Editing an antibody against a bacterial HIT domain-containing protein

Target, a bacterial HIT domain-containing protein: MSDDCVFCTIAAGGLPADLVHEDDLFMAFRPLENLADVHALVIPRAHVSSIADVASLNDATRARMPVFIAAVASRLGLDAGGYRVVTNHGPDARQSVFHLHWHVLGGQALSESM

Starting antibody Fv, with heavy and light chains each numbered sequentially: VH: EVQLQQSGAELVRPGASVKLSCTASGFTITSSQMHWVKQRPEQGLEWIGRIFPKYGLIEYDPSFQGKATITADTSSNTAYLELSSLTSEDTAVYYCTRGNKKNPFASDYWGQGTSVTVSS VL: DIQMTQSPASLSASVGETVTITCRASGNIIIYLAWYQQKQGKSPQLLVYNTDQLEDGVPSRFSGSGSGTQYSLKINSLQPEDFGSYYCQHGRSRLSSTFGGGTKLEVK

Computed backbone of the complex, before any changes:
Amino acid sequence: MSDDCVFCTIAAGGLPADLVHEDDLFMAFRPLENLADVHALVIPRAHVSSIADVASLNDATRARMPVFIAAVASRLGLDAGGYRVVTNHGPDARQSVFHLHWHVLGGQALSESM
Amino acid sequence: EVQLQQSGAELVRPGASVKLSCTASGFTITSSQMHWVKQRPEQGLEWIGRIFPKYGLIEYDPSFQGKATITADTSSNTAYLELSSLTSEDTAVYYCTRGNKKNPFASDYWGQGTSVTVSS
Amino acid sequence: DIQMTQSPASLSASVGETVTITCRASGNIIIYLAWYQQKQGKSPQLLVYNTDQLEDGVPSRFSGSGSGTQYSLKINSLQPEDFGSYYCQHGRSRLSSTFGGGTKLEVK
């Protein structure tokens, strides 16, 4: 937390991003390198480090987060084929950005390894 | 302790140029967004532009295109504002600022300001 | 470009009163609105960012609210040190940022 948060910066318009969808609480954008044929990142605009800290978010942000994720998947055309939603906490999960983000992955058969 | 130390007051003639400096301590400007803001009495605050050295990004308000040039020297931890073709409308206090970690356009630290007076 | 209309331009109030200052944006700035206090002869200081997030060290009598195009700063139970000028600022557009015209808060 000593440097600027890259996802806070993206959400506020301080860096360019390949936007998929956004509203007053959330933003979805494509990563630089895909992990699947279709891949988006979903972030709350409010900064929390990971899913472990969601209790500090307000009620509206917590309640709308899964709804927004589903809307992103639908906008990406993933409803019929299906998709996987992933978020990581901590070093065992190899978390590299400490702003809560969800991966929405699809557009192909995904590995069964978890 | 974060500090932004700006260069001293300038008295300059119309048509000249001036280069103002802002040296940071307590953080590195490389990973920060640095802004310049103009304040004339009665005109309030005007955003000039910003520099984000890590990403090589420099942006200006359209009204300062061609007037202002923002640069940074990361080895000296110093940001610069150069103003060209000075007129009386450039007489103001100029602030350098640092963007907040959670919103880079919200300035959480301000320098003391540099007074520029353009006098014929 | 998004223009900020701040009102009132000046306001007189007594210690202990509650005051509200407003800012209206000409376009949707989502939540990206900041508030500053500037005392005579001093640099501005950040009070609130992202509409309602208090900067560290800012007293809890300050609160921000709003969304979209309409935003407010509320100061509960004014203290003597709260008199001065207040500015809003948006930072939604990657190409520019704009300040409101300011509000001078004076002791009655």
């Amino acid at each position: 937390m000593s440097d600027d948060c890259v996802f806070c910066t993206i959400a506020a318009g301080g860096l360019p991003a390949d936007l998929v969808h956004e509203d007053d609480l959330f933003m979805a954008f494509r990563p630089l390198e895909n992990l699947a044929d279709v891949h988006a990142l979903v972030i709350p605009r409010a900064h929390v480090s990971s899913i472990a800290d969601v209790a500090s978010l307000n009620d509206a942000t917590r309640a709308r987060m899964p709804v927004f994720i589903a809307a992103v998947a639908s906008r990406l055309g993933l409803d019929a084929g299906g998709y996987r939603v992933v978020t990581n906490h901590g070093p065992d999960a190899r978390q590299s950005v400490f702003h809560l983000h969800w991966h929405v992955l699809g557009g192909q058969a995904l590995s069964e390894s978890m | 302790e974060v500090q932004l130390q700006q260069s001293g007051a300038e008295l300059v003639r119309p048509g000249a140029s001036v280069k103002l400096s802002c040296t940071a301590s307590g953080f590195t400007i490389t990973s920060s967004q640095m802004h310049w803001v103009k304040q004339r009495p009665e005109q309030g605050l005007e955003w000039i532009g910003r520099i984000f050295p890590k990403y090589g990004l420099i942006e200006y308000d359209p009204s300062f295109q061609g007037k202002a040039t923002i640069t940074a020297d990361t080895s000296s931890n110093t940001a610069y504002l150069e103003l060209s073709s000075l007129t009386s409308e450039d007489t103001a206090v100029y602030y350098c600022t640092r963007g907040n970690k959670k919103n880079p356009f919200a300035s959480d630290y301000w320098g003391q300001g540099t007074s520029v007076t353009v006098s014929s | 470009d998004i223009q900020m209309t701040q009102s009132p331009a000046s306001l007189s109030a007594s210690v202990g009163e509650t005051v509200t200052i407003t800012c209206r944006a000409s376009g949707n700035i989502i939540i990206y609105l900041a508030w500053y206090q500037q005392k005579q002869g001093k640099s501005p200081q950040l009070l609130v960012y992202n509409t309602d997030q208090l900067e560290d060290g800012v007293p809890s009598r300050f609160s921000g609210s709003g969304s979209g195009t309409q935003y407010s700063l509320k100061i509960n139970s004014l203290q003597p040190e709260d008199f001065g000028s207040y500015y809003c600022q948006h930072g939604r557009s990657r190409l520019s940022s704009t300040f409101g015209g300011g509000t001078k808060l004076e002791v009655k």

Every structure and binding outcome here is predicted, and none is measured.

1. Q: What do heavy N103→L + light I30→E, in CDR-H3 and CDR-L1, do to the starting design, our first reference? A: The model finds the variant far less likely to bind and cannot place it reliably. In the reference, heavy N103 only grazes target A12, while light I30 rests against target D24 and R45. Glutamate could pair with R45, but repulsion from the acidic target stretch E22 to D24 may outweigh that. Neither edit is tested alone.

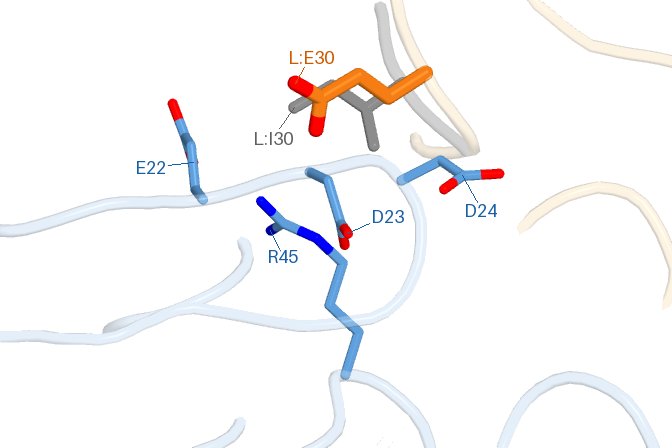
Light I30→E overlaid on the reference pose near target E22, D23, D24 and R45, with the old side chain gray, the new one orange and target residues blue. Each close-up shows one of several predicted models, with close polar atoms joined by dashes; only those that persist from model to model count as bonds in the text.

2. Q: How does heavy S32→Y + Q33→I fare in CDR-H1? A: Binding becomes far less likely, by the model. Heavy S32 lightly touches target D4, and heavy Q33 brushes target D4, T9 and G14. No dependable pose emerges for the variant, so it is only a guess that a bulky ring and a branched hydrocarbon suit this polar spot poorly.

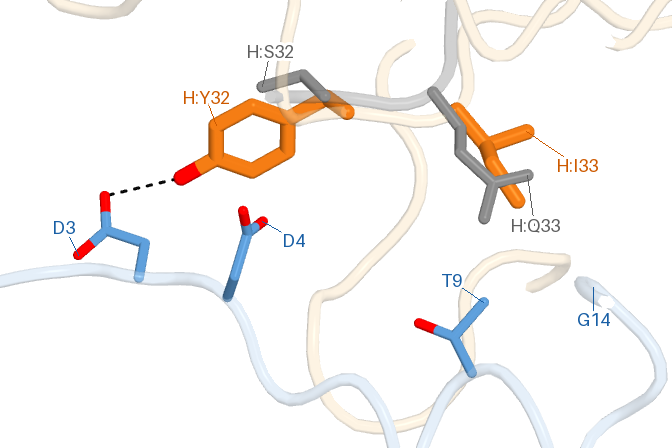
Heavy S32→Y + Q33→I beside target D3, D4, T9 and G14.

3. Q: What about heavy Q33→Y + F52→Y + Y55→F, across CDR-H1 and CDR-H2? A: This variant is predicted to be much less likely to bind, and its placement is uncertain. Heavy F52 and Y55 both lie against target L15 in the reference. The edits keep both rings but move a hydroxyl between them, and add another ring at heavy 33. Crowding or a buried hydroxyl could be responsible.

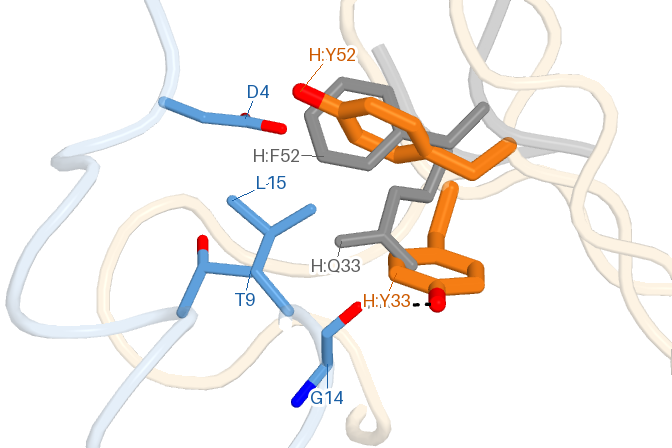
Heavy F52→Y + Q33→Y near target D4, T9, G14 and L15.

4. Q: What happens with heavy F52→V + F105→S, in CDR-H2 and CDR-H3? A: The modelled chance of binding falls sharply. In the reference, heavy F52 covers target L15 and heavy F105 covers target G14, where the absence of a side chain lets a ring approach the backbone. The smaller replacements probably give up that coverage, though the model offers no trustworthy arrangement to inspect.

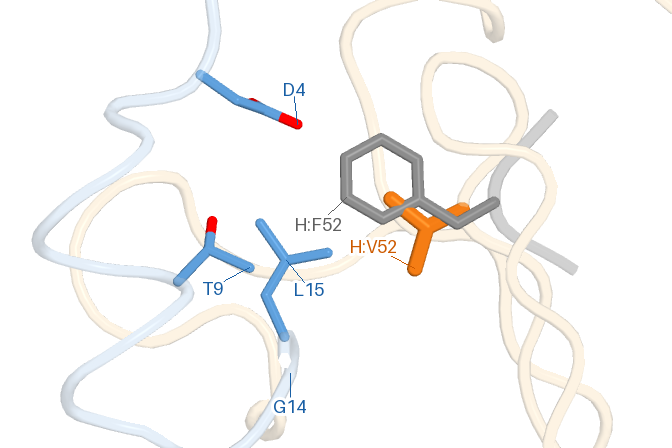
Heavy F52→V near target D4, T9, G14 and L15.

5. Q: And heavy Q33→S + light R94→L, in CDR-H1 and CDR-L3? A: By the model, this pair is far less likely to bind, with no settled pose. Both original residues are peripheral: heavy Q33 skims target D4, T9 and G14, and light R94 skims target G13. Such faint contacts do not explain so large a drop.

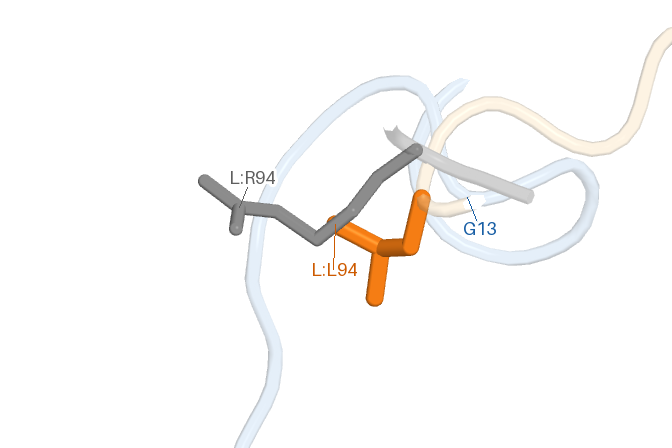
Light R94→L beside target G13.

6. Q: Where does light I30→Y + R94→N, in CDR-L1 and CDR-L3, lead? A: The variant is more likely to bind, by the model, and becomes the reference. Light Y30 keeps isoleucine's contacts with target D24 and R45 and extends to E22 and D23. Light N94 loses the faint touch on target G13, while heavy K101 gains a backbone hydrogen bond with target C5. A broad, uncharged ring with a polar tip plausibly suits the acidic patch, although the two edits share the credit.

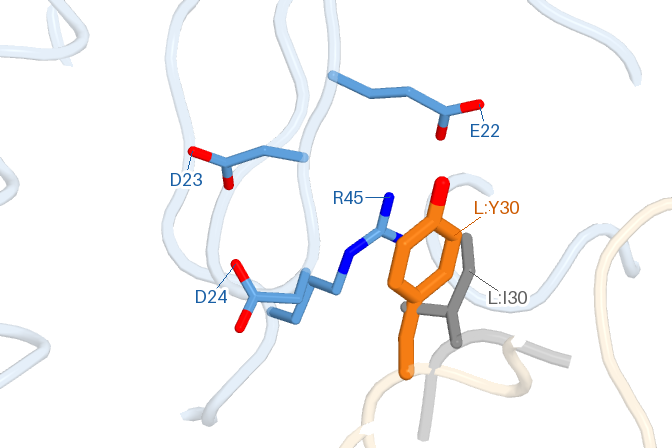
Light I30→Y beside target E22, D23, D24 and R45.

7. Q: What comes of heavy T30→S + light I31→L + light S93→A, in CDR-H1, CDR-L1 and CDR-L3? A: Predicted binding becomes far more likely, and all three edits enter the reference. The pose shifts. Light 93 moves its backbone hydrogen bond from target A12 to G13, and the alanine nestles against target L15 and P16, a nonpolar surface suited to a methyl group. Light 31 trades target R45 for D24, while heavy 30 makes no lasting contact before or after. Elsewhere, heavy K54 gains a salt bridge with target D4, heavy F52 reaches target T9, and heavy Y55 reaches target V6. Heavy K101 loses its contacts with target D4 and C5, and heavy K102 leaves target C8. The gain may come from this overall reseating.

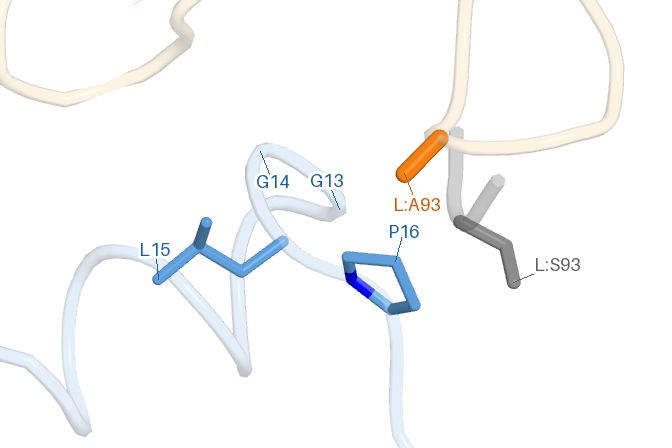
Light S93→A near target G13, G14, L15 and P16, with the old binder overlaid on the new pose.

8. Q: How does the model respond to heavy Q33→P + Y55→G, in CDR-H1 and CDR-H2? A: It rates the variant much less likely to bind and finds no convincing placement. Heavy Y55 lies against target V6 and L15, hydrophobic contacts that glycine has no side chain to supply. Heavy Q33 only brushes target T9 and G14, but proline could distort the backbone there. Either edit might account for the loss.

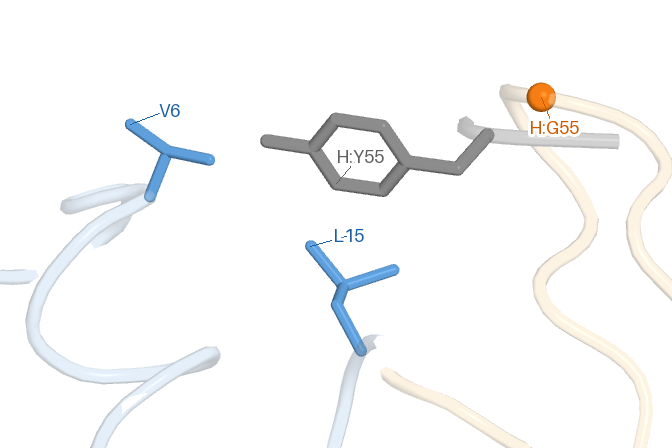
Heavy Y55→G overlaid on the reference pose beside target V6 and L15.

9. Q: What follows from heavy Q33→D + N103→Y, in CDR-H1 and CDR-H3? A: The model calls this variant more likely to bind, so both edits carry forward. Heavy D33 gives up glutamine's glancing contacts with target T9 and G14, and heavy Y103 grazes target A12 just as asparagine does. Heavy F105 and light Y32 now reach target G13, and light Y32 exchanges packing against target R45 for a hydrogen bond. Heavy F52 loses target L15, and heavy Y55 loses target V6. The edited residues' own contacts do not explain the gain, which may be indirect.

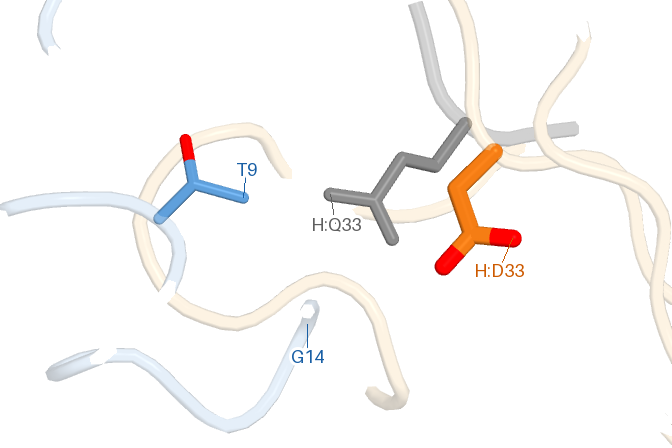
Heavy Q33→D near target T9 and G14.

10. Q: What is the effect of heavy Y103→F + light Y30→K, in CDR-H3 and CDR-L1? A: Binding is far less likely, according to the model. Light K30 forms a salt bridge with target E22 but loses tyrosine's contact with D23, and light Y32 slips off target A11. Heavy F103 still only grazes target A12. The new charge pair evidently does not offset the losses, perhaps because light R92 already pairs with target E22.

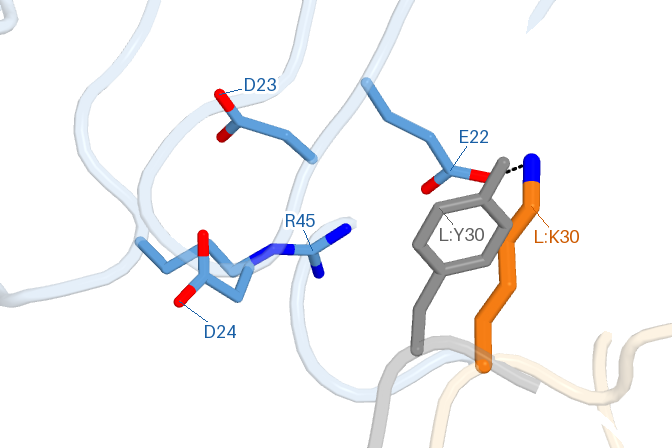
Light Y30→K beside target E22, D23, D24 and R45.

11. Q: How about heavy K101→Y + Y103→V, both in CDR-H3? A: The predicted likelihood of binding drops steeply. Heavy K101 makes a salt bridge with target D3, whereas tyrosine merely skims target M1, D3, D4 and C5. Heavy V103 keeps the slight touch on target A12. Losing a positive charge beside the target's acidic N-terminus is the most visible explanation, though valine may contribute.

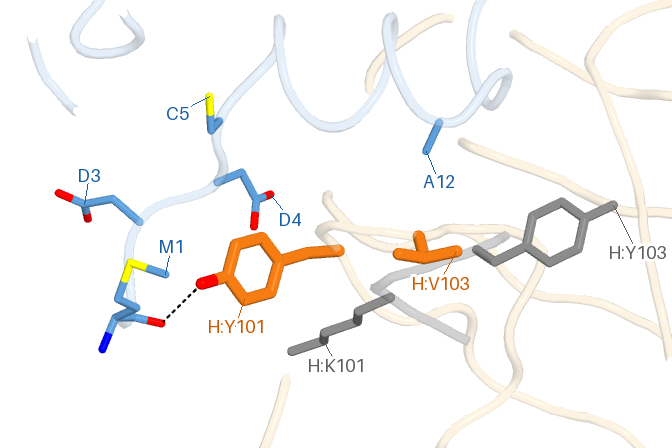
Heavy K101→Y + Y103→V near target M1, D3, D4, C5 and A12.

12. Q: What does light L31→V + Y32→K do within CDR-L1? A: It leaves the antibody far less likely to bind, by the model. Light Y32 lies across target A11, A12 and G13 and hydrogen bonds to the A11 backbone and to R45. Lysine retains only the A12 contact and brings a positive charge close to target R45. The shorter light V31 hardly reaches target D24, and heavy F105 loses target G13. Lost packing, lost hydrogen bonds and repulsion probably add up.

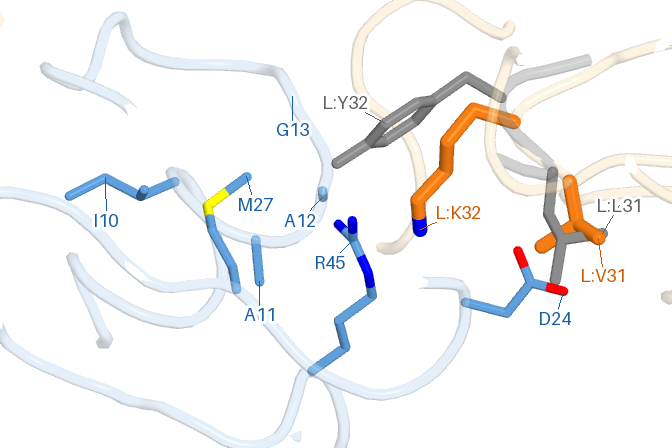
Light Y32→K + L31→V among target I10, A11, A12, G13, D24, M27 and R45.

13. Q: How does heavy F52→R + light Y30→W + light R92→N, in CDR-H2, CDR-L1 and CDR-L3, turn out? A: The variant is modelled as much less likely to bind, without a reliable pose. In the reference, heavy F52 just brushes target T9 and G14, light Y30 contacts target E22 and D23, and light R92 forms a salt bridge with target E22 despite sitting near target R45. Asparagine cannot keep that charge pair, and the two larger replacements may fit poorly, but their effects cannot be separated.

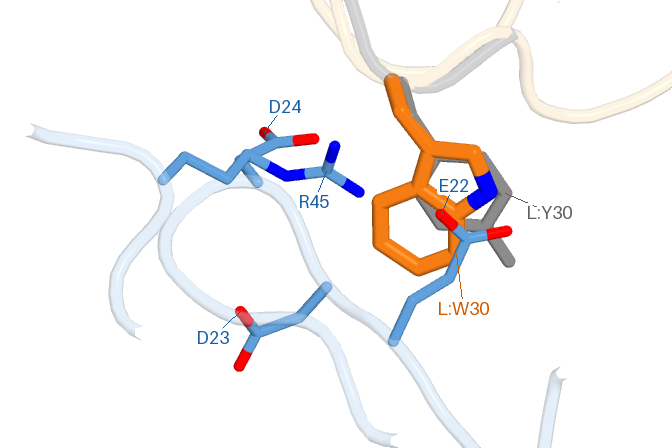
Light Y30→W overlaid on the reference pose beside target E22, D23, D24 and R45.

14. Q: What results from heavy Y103→N + light Y30→F, in CDR-H3 and CDR-L1? A: By the model, it is less likely to bind than the reference. Light F30 still contacts target E22 and D23, and heavy N103 still grazes target A12, so the contacts leave the decline unexplained. The hydroxyl at light 30 or the tyrosine at heavy 103 may matter.

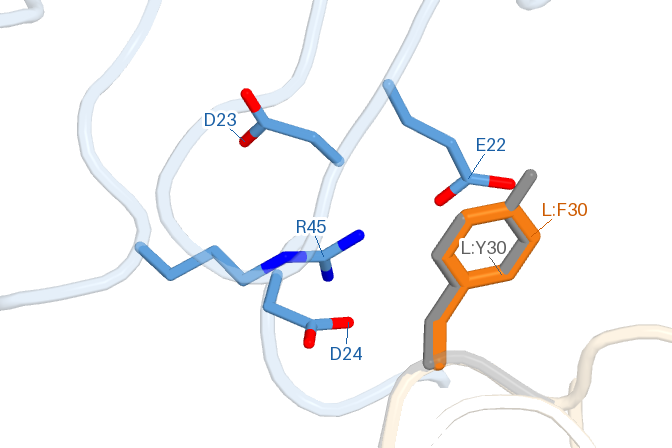
Light Y30→F beside target E22, D23, D24 and R45.

The best design is variant 9, which combines heavy T30→S + Q33→D + N103→Y with light I30→Y + I31→L + S93→A + R94→N. The model places it confidently and finds it far more likely to bind than the start.

Final sequence: VH: EVQLQQSGAELVRPGASVKLSCTASGFTISSSDMHWVKQRPEQGLEWIGRIFPKYGLIEYDPSFQGKATITADTSSNTAYLELSSLTSEDTAVYYCTRGNKKYPFASDYWGQGTSVTVSS VL: DIQMTQSPASLSASVGETVTITCRASGNIYLYLAWYQQKQGKSPQLLVYNTDQLEDGVPSRFSGSGSGTQYSLKINSLQPEDFGSYYCQHGRANLSSTFGGGTKLEVK

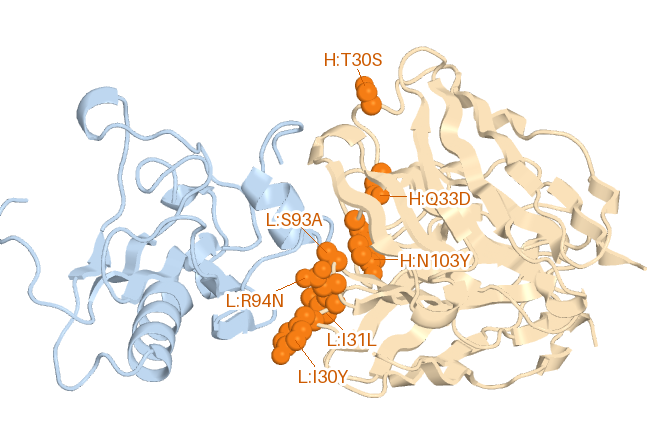
The whole final complex, with the target pale blue, the binder pale orange and side chains that differ from the start as orange spheres.

So what does this target want? The predictions favor close coverage of its stretch from A11 to P16. Tyrosine at light 32 supplies a ring and hydrogen bonds to target A11 and R45. A small nonpolar residue at light 93 fits against target L15 and P16 while its backbone bonds to G13. Heavy P104, F105 and Y55 add nonpolar contact, and heavy R50 hydrogen bonds to the target G14 backbone.

On either side, the predictions favor well-placed positive charges: heavy K101 for target D3, heavy K54 for target D4, and light R92 for target E22. The target's E22 to D24 patch also takes uncharged packing from light Y30 and L31. Heavy D33 and Y103 belong to the favored combination without a clear contact role.

The predictions argue against a charge of either sign at light 30, lysine at light 32 beside target R45, removing the salt bridges, and stripping the rings from heavy 52, 55 or 105. Because every variant combines edits, each of these single-position preferences remains an inference.